Biochemist: The target is a 2Fe-2S ferredoxin from Pseudomonadota: MTVRLRAHHLLCVLTYVGKGYSAAFIANYDGIAERLRRGEDILIVSGPDDICAPLLGEPEPHCLRESAAERDRLAARDVEQLLGRPIRVGASLSLDAATLASMRAAFSAGLTREACQGCEWAGLCTTVAINTYRDTRV

The starting nanobody, numbered sequentially along its chain, is: EVQLVESGGGLVQPGGSLRLSCVGSGRAFRYIAVGWYRQAPGQEPEFLARILLVGSADYADSVKGRFTISRDLAKSTVYLQMDYLKPEDTAVYYCNAGGLYGRGGAWGQGTQVTVSS

The predicted pose of the binder on its target:
């Protein structure tokens, strides 16, 4: 089994604490968080991913907006520099403890957050990072 | 902006050892991937090793078991320990921060390693 994630969701999972757009979105995200915690591989995809699935039934889904694609580009650039490995559509990776720690440290330092500009969740993500990622589900 | 300075190259006999240093500046240096590469005259650049902030290191098959990458966060330095050196290890050695397989990121000036009798 492989979790399909767009690039900026690599950053979002670092701070996921069970909050999101709707109850259906949260229920889906919780399932994905459990799979990632168990060590399932990630496949980087373009456009809507496994986290987005409940939003696709809405009239103008957030995940189809141009801002989401630009966030993917910025996140891919930053995470690629951080990890020294391709973060592109078709790339595969897993979020082991060392990788998560490196990503969270860089996220706390603000080095991977250009993708967060204009995101309605950016304030929550900052709060989670300041609280040392307490209560995160990944 | 990340800036890098390599040192520790020199002339060494076959079977000998050297430790290369890559001193980095800039806040990002501590967090981003740092790698070592080498290039001999007339050859393509070769990836050797890469290290992340937390403990993870990767090596090219050609140097695995002989070379060790490490970092000292307090000194902003990444090291390449090279043991059991062979004449074919002769090259200019470069460190790179934030690049992908020698493309992009910040580069040092290089340090020459020559393995010869």
């Amino acid at each position: 089994m492989t979790v399909r994630l767009r690039a900026h969701h690599l950053l979002c999972v670092l701070t996921y604490v069970g909050k999101g757009y709707s109850a259906a979105f949260i229920a889906n995200y919780d399932g994905i968080a459990e799979r990632l915690r168990r060590g399932e591989d990630i496949l980087i995809v373009s456009g809507p991913d496994d986290i987005c699935a409940p939003l696709l039934g809405e009239p103008e889904p957030h995940c189809l907006r141009e801002s989401a694609a630009e966030r993917d580009r910025l996140a891919a650039r930053d995470v690629e520099q951080l990890l020294g490995r391709p973060i592109r559509v078709g790339a595969s990776l897993s979020l082991d403890a060392a990788t998560l720690a490196s990503m969270r440290a860089a996220f706390s330092a603000g080095l991977t957050r250009e993708a967060c500009q204009g995101c309605e969740w950016a304030g929550l993500c900052t709060t989670v990072a300041i609280n040392t990622y307490r209560d995160t589900r990944v | 902006e990340v800036q890098l300075v390599e040192s520790g190259g020199g002339l060494v006999q076959p079977g000998g050892s050297l430790r290369l240093s890559c001193v980095g500046s800039g806040r990002a240096f501590r967090y981003i991937a740092v790698g070592w590469y080498r290039q001999a005259p007339g050859q393509e650049p070769e990836f050797l090793a890469r290290i992340l902030l937390v403990g993870s290191a990767d090596y090219a098959d050609s140097v695995k078991g002989r070379f060790t990458i490490s970092r000292d966060l307090a000194k902003s330095t990444v090291y390449l320990q090279m043991d059991y050196l062979k004449p074919e290890d002769t090259a200019v050695y470069y460190c790179n921060a934030g690049g992908l397989y020698g493309r992009g990121g910040a580069w040092g000036q290089g340090t020459q390693v020559t393995v010869s009798s």

Structural biologist: Every structure and binding outcome we discuss is a computed prediction, not a measurement.

Biochemist: In CDR1, the binder's Tyr31 rests against the target's Ala105, Ala106, Ala109 and Leu111. Would Y31F give a stronger or weaker predicted binder?

Structural biologist: Weaker, so the start remains the running best. Phenylalanine meets the same four residues, and the contacts don't explain why losing the hydroxyl matters.

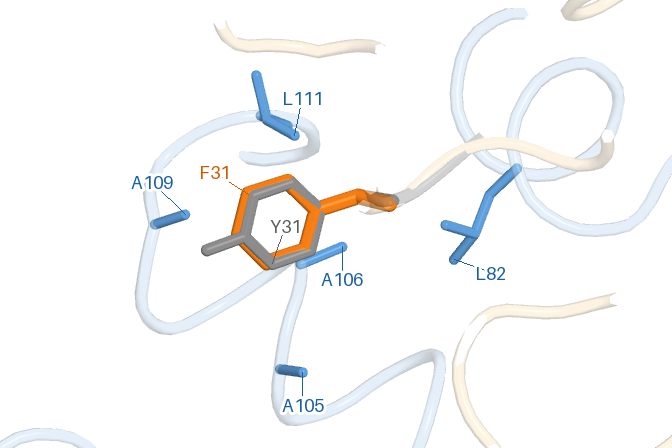
Y31F, with the old side chain gray, the new one orange, and target residues including Ala105, Ala106, Ala109 and Leu111 blue. Only one of the repeated predictions is pictured each time, with dashes for its possible hydrogen bonds; only those that persist from model to model count as bonds in the text.

Biochemist: The binder's Arg27 hydrogen-bonds to the backbone of target Ala109 and touches Leu111. How does R27Y stack up against the running best?

Structural biologist: Far behind in predicted binding, with no reliable placement on the target. Tyrosine probably cannot reproduce the bond that arginine's long, flexible side chain donates.

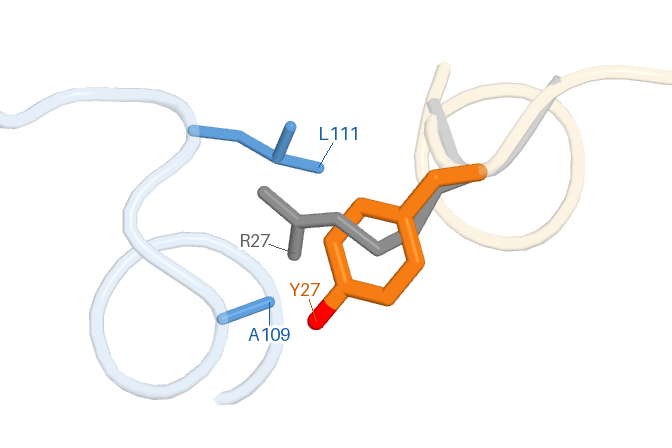
R27Y beside target Ala109 and Leu111.

Biochemist: In CDR3, the binder's Gly98 just grazes target Gln81. True or false: G98N would outperform the running best.

Structural biologist: False, it is predicted to underperform badly, and its pose is uncertain. There may be no room for a side chain, or the loop may need glycine's flexibility.

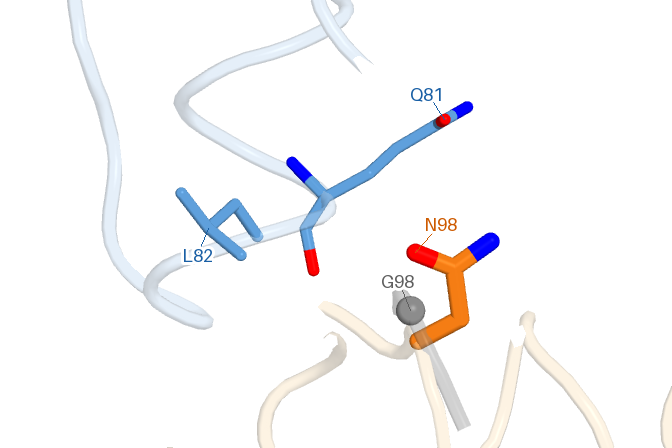
G98N beside target Gln81 and Leu82.

Biochemist: Back to the binder's Tyr31, on the target's three alanines and Leu111. Would Y31M strengthen or weaken binding?

Structural biologist: Weaken it greatly, the predictions say, and no dependable complex emerges. Methionine is hydrophobic but flexible, so this patch may prefer a broad, rigid ring.

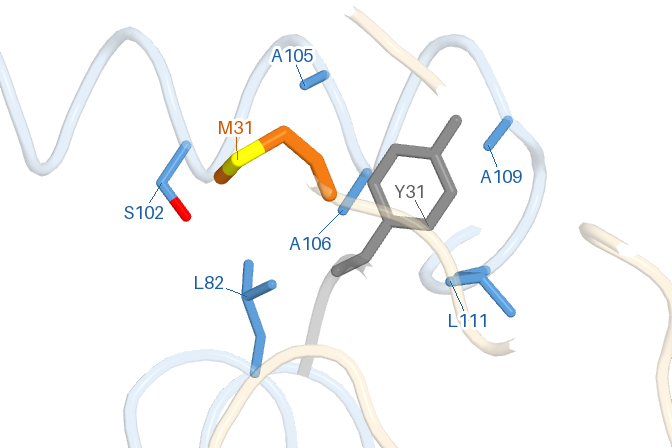
Y31M with target residues including Ala105, Ala106, Ala109 and Leu111.

Biochemist: Against that same patch, how does Y31G compare with the running best?

Structural biologist: Its modelled binding falls far behind, with the docking left in doubt. Glycine presumably leaves the nonpolar surface uncovered.

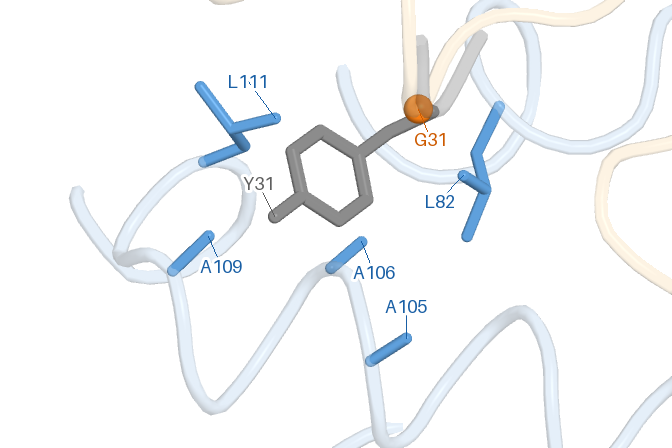
Y31G laid onto the earlier design's pose, near target Ala105, Ala106, Ala109 and Leu111.

Biochemist: True or false: G98Q, at the binder glycine that skims target Gln81, would beat the running best.

Structural biologist: False, it is expected to bind far worse, and it cannot be placed with confidence. Glutamine reaches farther than asparagine but may pose the same problem of space or backbone shape.

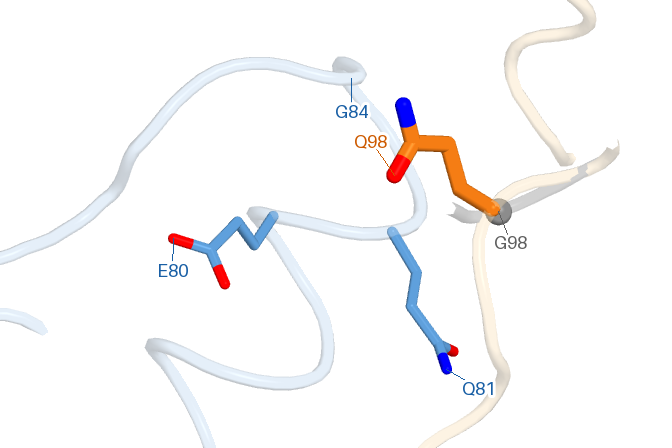
G98Q laid onto the earlier design's pose, near target Glu80, Gln81 and Gly84.

Biochemist: The binder's Leu100, in CDR3, lies against Arg85 and Pro86 in a target loop. With L100V, would you call the result stronger or weaker?

Structural biologist: Stronger by prediction, and this mutant becomes the running best. Valine keeps both contacts and adds the target's Glu80 and Gly84. Its shorter side chain may let CDR3 settle closer.

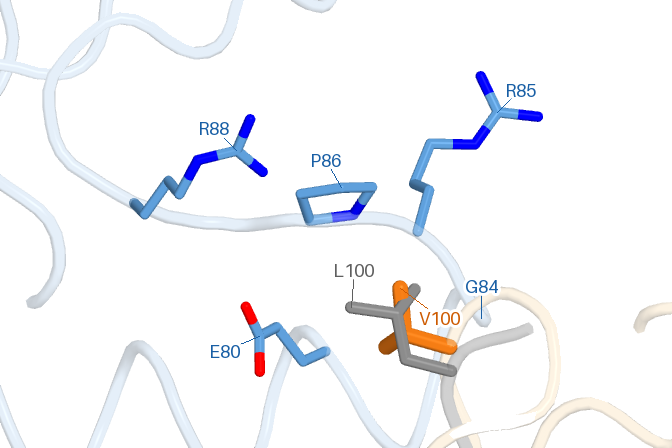
L100V among target Glu80, Gly84, Arg85, Pro86 and Arg88.

Biochemist: In CDR2, the binder's Val54 touches Ala98 and Ala101 on a target helix, and its backbone hydrogen-bonds to Ser102. Where does adding V54Y leave us?

Structural biologist: Roughly level in computed binding, so valine stays. Tyrosine lies against Ala101 and Ser102 but loses the Ala98 contact and the hydrogen bond. The gains and losses may cancel.

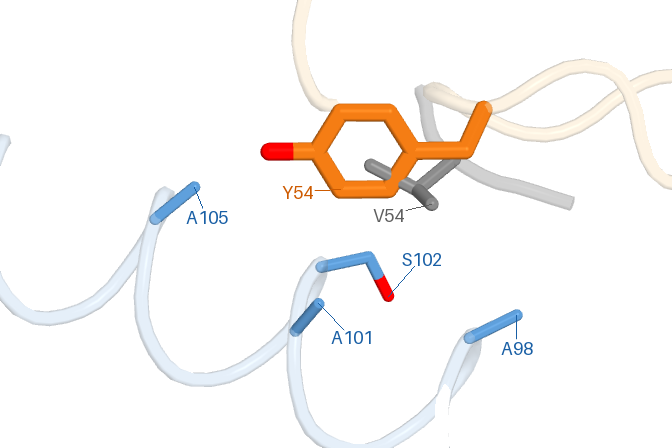
V54Y beside target Ala98, Ala101, Ser102 and Ala105.

Biochemist: The binder's Tyr101 leans on target Pro86. True or false: Y101D would outperform the running best.

Structural biologist: False, the two are predicted to tie, and the edit is not kept. Aspartate hardly reaches Pro86, which suggests that the ring's contact there contributes little.

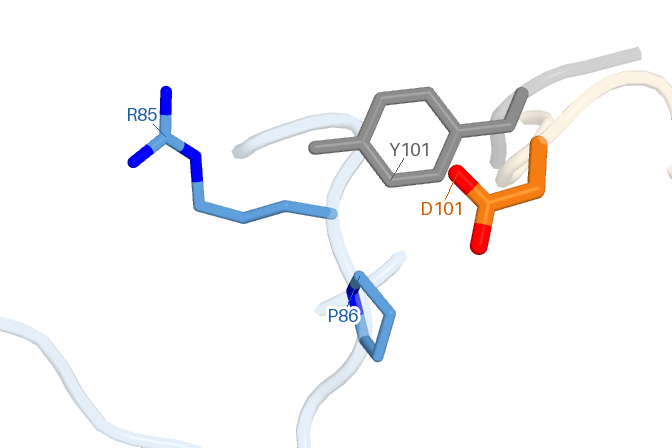
Y101D beside target Arg85 and Pro86.

Biochemist: The binder's Ala33 makes backbone-to-backbone hydrogen bonds with target Gln81 and Leu82, and touches Leu83. Would A33G make a stronger or weaker binder?

Structural biologist: Much weaker in the predictions, with no trustworthy pose. Glycine could in principle make those bonds, but losing the methyl group probably costs packing and loosens the backbone.

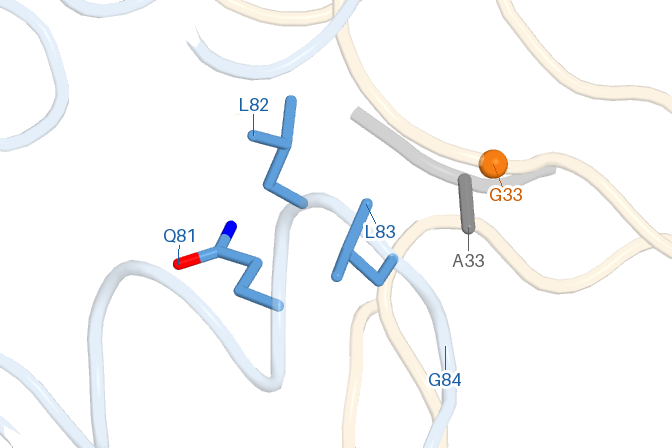
A33G beside target Gln81, Leu82, Leu83 and Gly84.

Biochemist: How does A33W, facing that same stretch from Gln81 to Leu83, measure up to the running best?

Structural biologist: It is computed to lie far behind, and its placement is unresolved. Tryptophan's bulk may force the paired backbones apart. Together with glycine, it suggests a snug site suited to alanine.

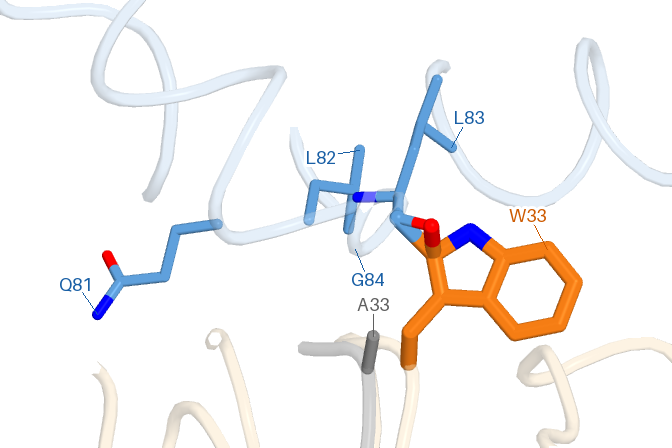
A33W beside target Gln81, Leu82, Leu83 and Gly84.

Biochemist: Next door, the binder's Ile32 sits against target Gln81 and Leu82. True or false: I32A would bind better than the running best.

Structural biologist: False, predicted binding is far worse. Alanine only brushes those residues, and is probably too short to fill the space or brace CDR1.

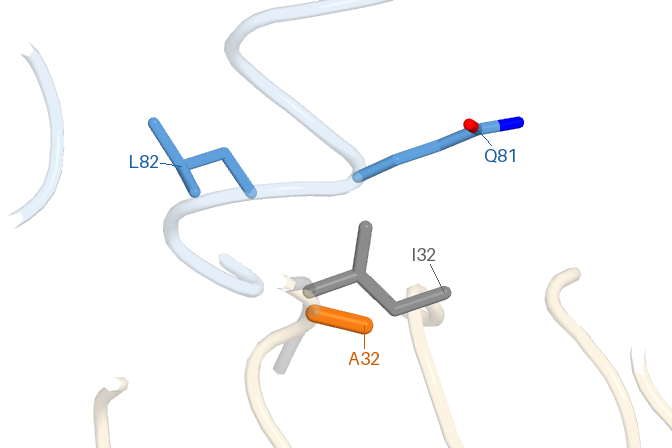
I32A beside target Gln81 and Leu82.

Biochemist: And with I32T, facing the same two residues, is the binder stronger or weaker?

Structural biologist: Much weaker, as modelled. Threonine scarcely meets either one. Elsewhere, the binder's Arg27 loses contact with target Leu111, and its Val54 loses the backbone bond to target Ser102. Threonine branches like isoleucine but is smaller and polar, so nonpolar bulk here may help seat the whole interface.

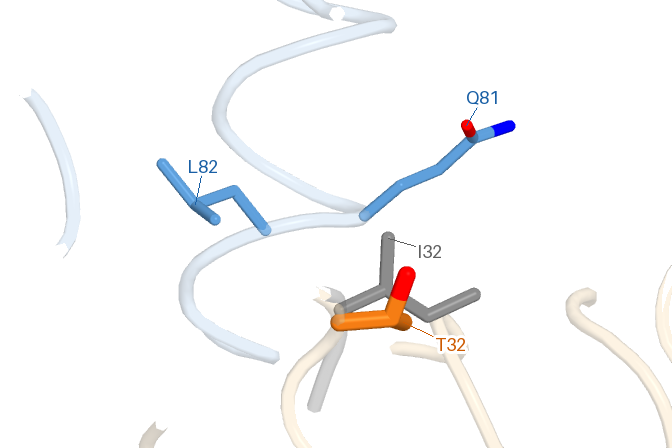
I32T beside target Gln81 and Leu82.

Biochemist: The binder's Leu52, in CDR2, contacts target Leu83. How does L52I stack up against the running best?

Structural biologist: Ahead in predicted binding, so it is carried forward with L100V. Isoleucine still meets Leu83, while the binder's Ile32 loses its contact with target Leu82. The shifted branch may fit better, but the contacts don't explain the gain.

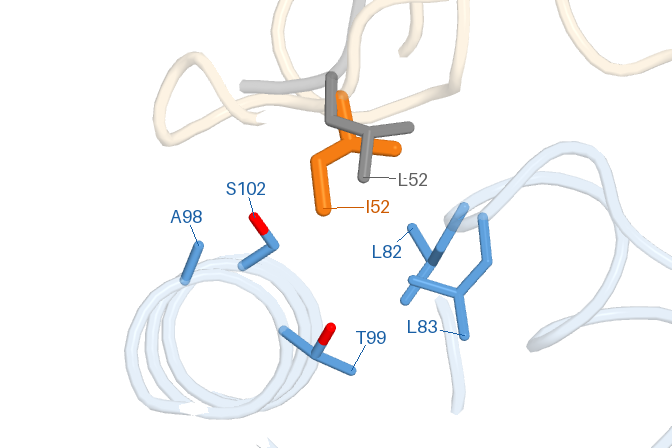
L52I among target Leu82, Leu83, Ala98, Thr99 and Ser102.

Biochemist: The binder's Val54 now touches target Ala98, Ala101 and Ser102, with its backbone bonded to Ser102. True or false: V54Y on this background would outperform the running best.

Structural biologist: True, according to the predictions, and it joins the other two edits. Tyrosine lies against Ala101 and Ser102, and this time the hydrogen bond survives. The two V54Y mutants differ only at position 52, so Ile52 may position CDR2 to accommodate both ring and bond.

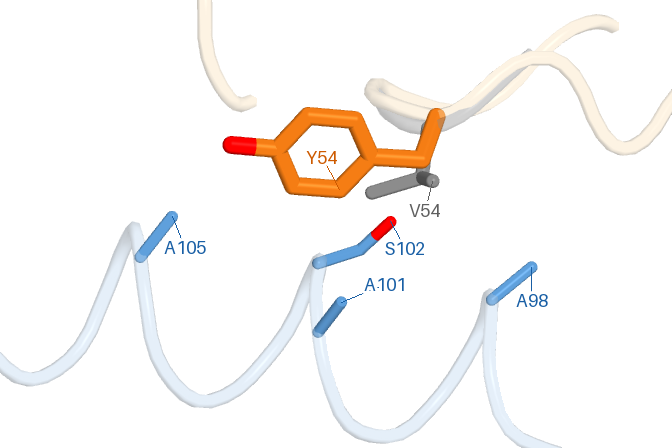
V54Y beside target Ala98, Ala101, Ser102 and Ala105.

Biochemist: The binder's Gly98 now lightly brushes target Glu80 and Gln81. Would G98I leave binding stronger or weaker?

Structural biologist: Far weaker by prediction, so glycine stays. No convincing pose is found. Nonpolar isoleucine fares like the two amides, pointing to crowding or backbone shape more than polarity.

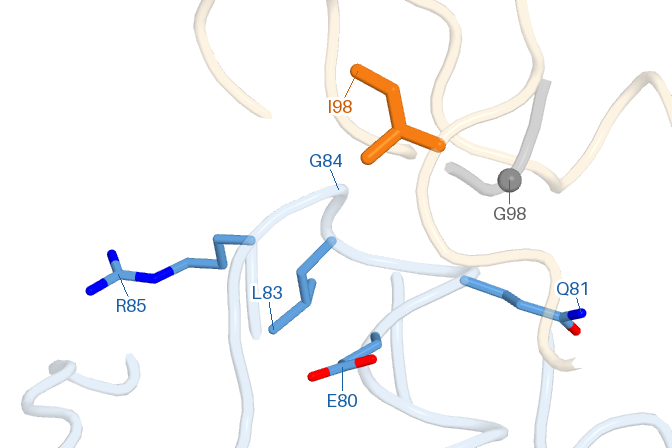
G98I laid onto the earlier design's pose, near target Glu80, Gln81, Leu83, Gly84 and Arg85.

Biochemist: Which design comes out best overall?

Structural biologist: The one carrying L52I, V54Y and L100V. It is predicted to bind far better than the start, and its interface is modelled with confidence: EVQLVESGGGLVQPGGSLRLSCVGSGRAFRYIAVGWYRQAPGQEPEFLARIILYGSADYADSVKGRFTISRDLAKSTVYLQMDYLKPEDTAVYYCNAGGVYGRGGAWGQGTQVTVSS

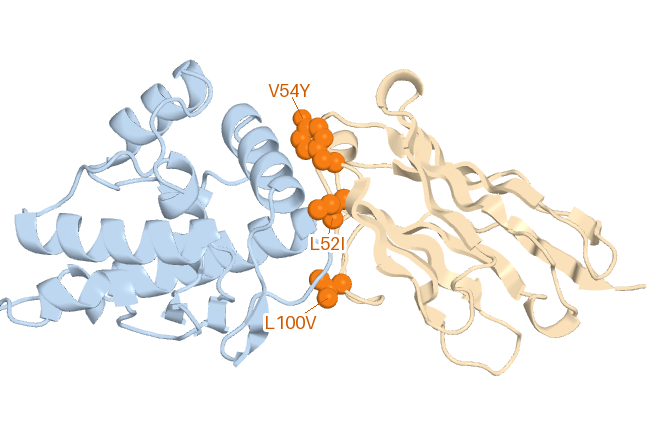
The whole final complex, with the target pale blue, the binder pale orange and the side chains that differ from the start as orange spheres.

Biochemist: So what does this target want from a binder?

Structural biologist: The predictions favor close nonpolar packing around hydrogen bonds to the target's backbone. The binder's Ala33 pairs with target Gln81 and Leu82, with a bulky, nonpolar Ile32 beside it. The binder's Tyr31 covers the target's alanine-rich helix and Leu111, and its Arg27 bonds to target Ala109. The binder's Arg50 likewise bonds to target Gly84, though no mutant tests its importance.

Around that core, they favor branched hydrophobic side chains on the binder: isoleucine at 52 against target Leu83, and valine at 100 against target Glu80 and the loop from Gly84 to Pro86. Tyrosine at binder position 54 helps when Ile52 is present, while position 101 tolerates aspartate.

They argue against replacing the binder's Gly98, shrinking or greatly enlarging Ala33, trimming Ile32, swapping Arg27 for tyrosine, or giving up Tyr31's hydroxyl and, above all, its ring.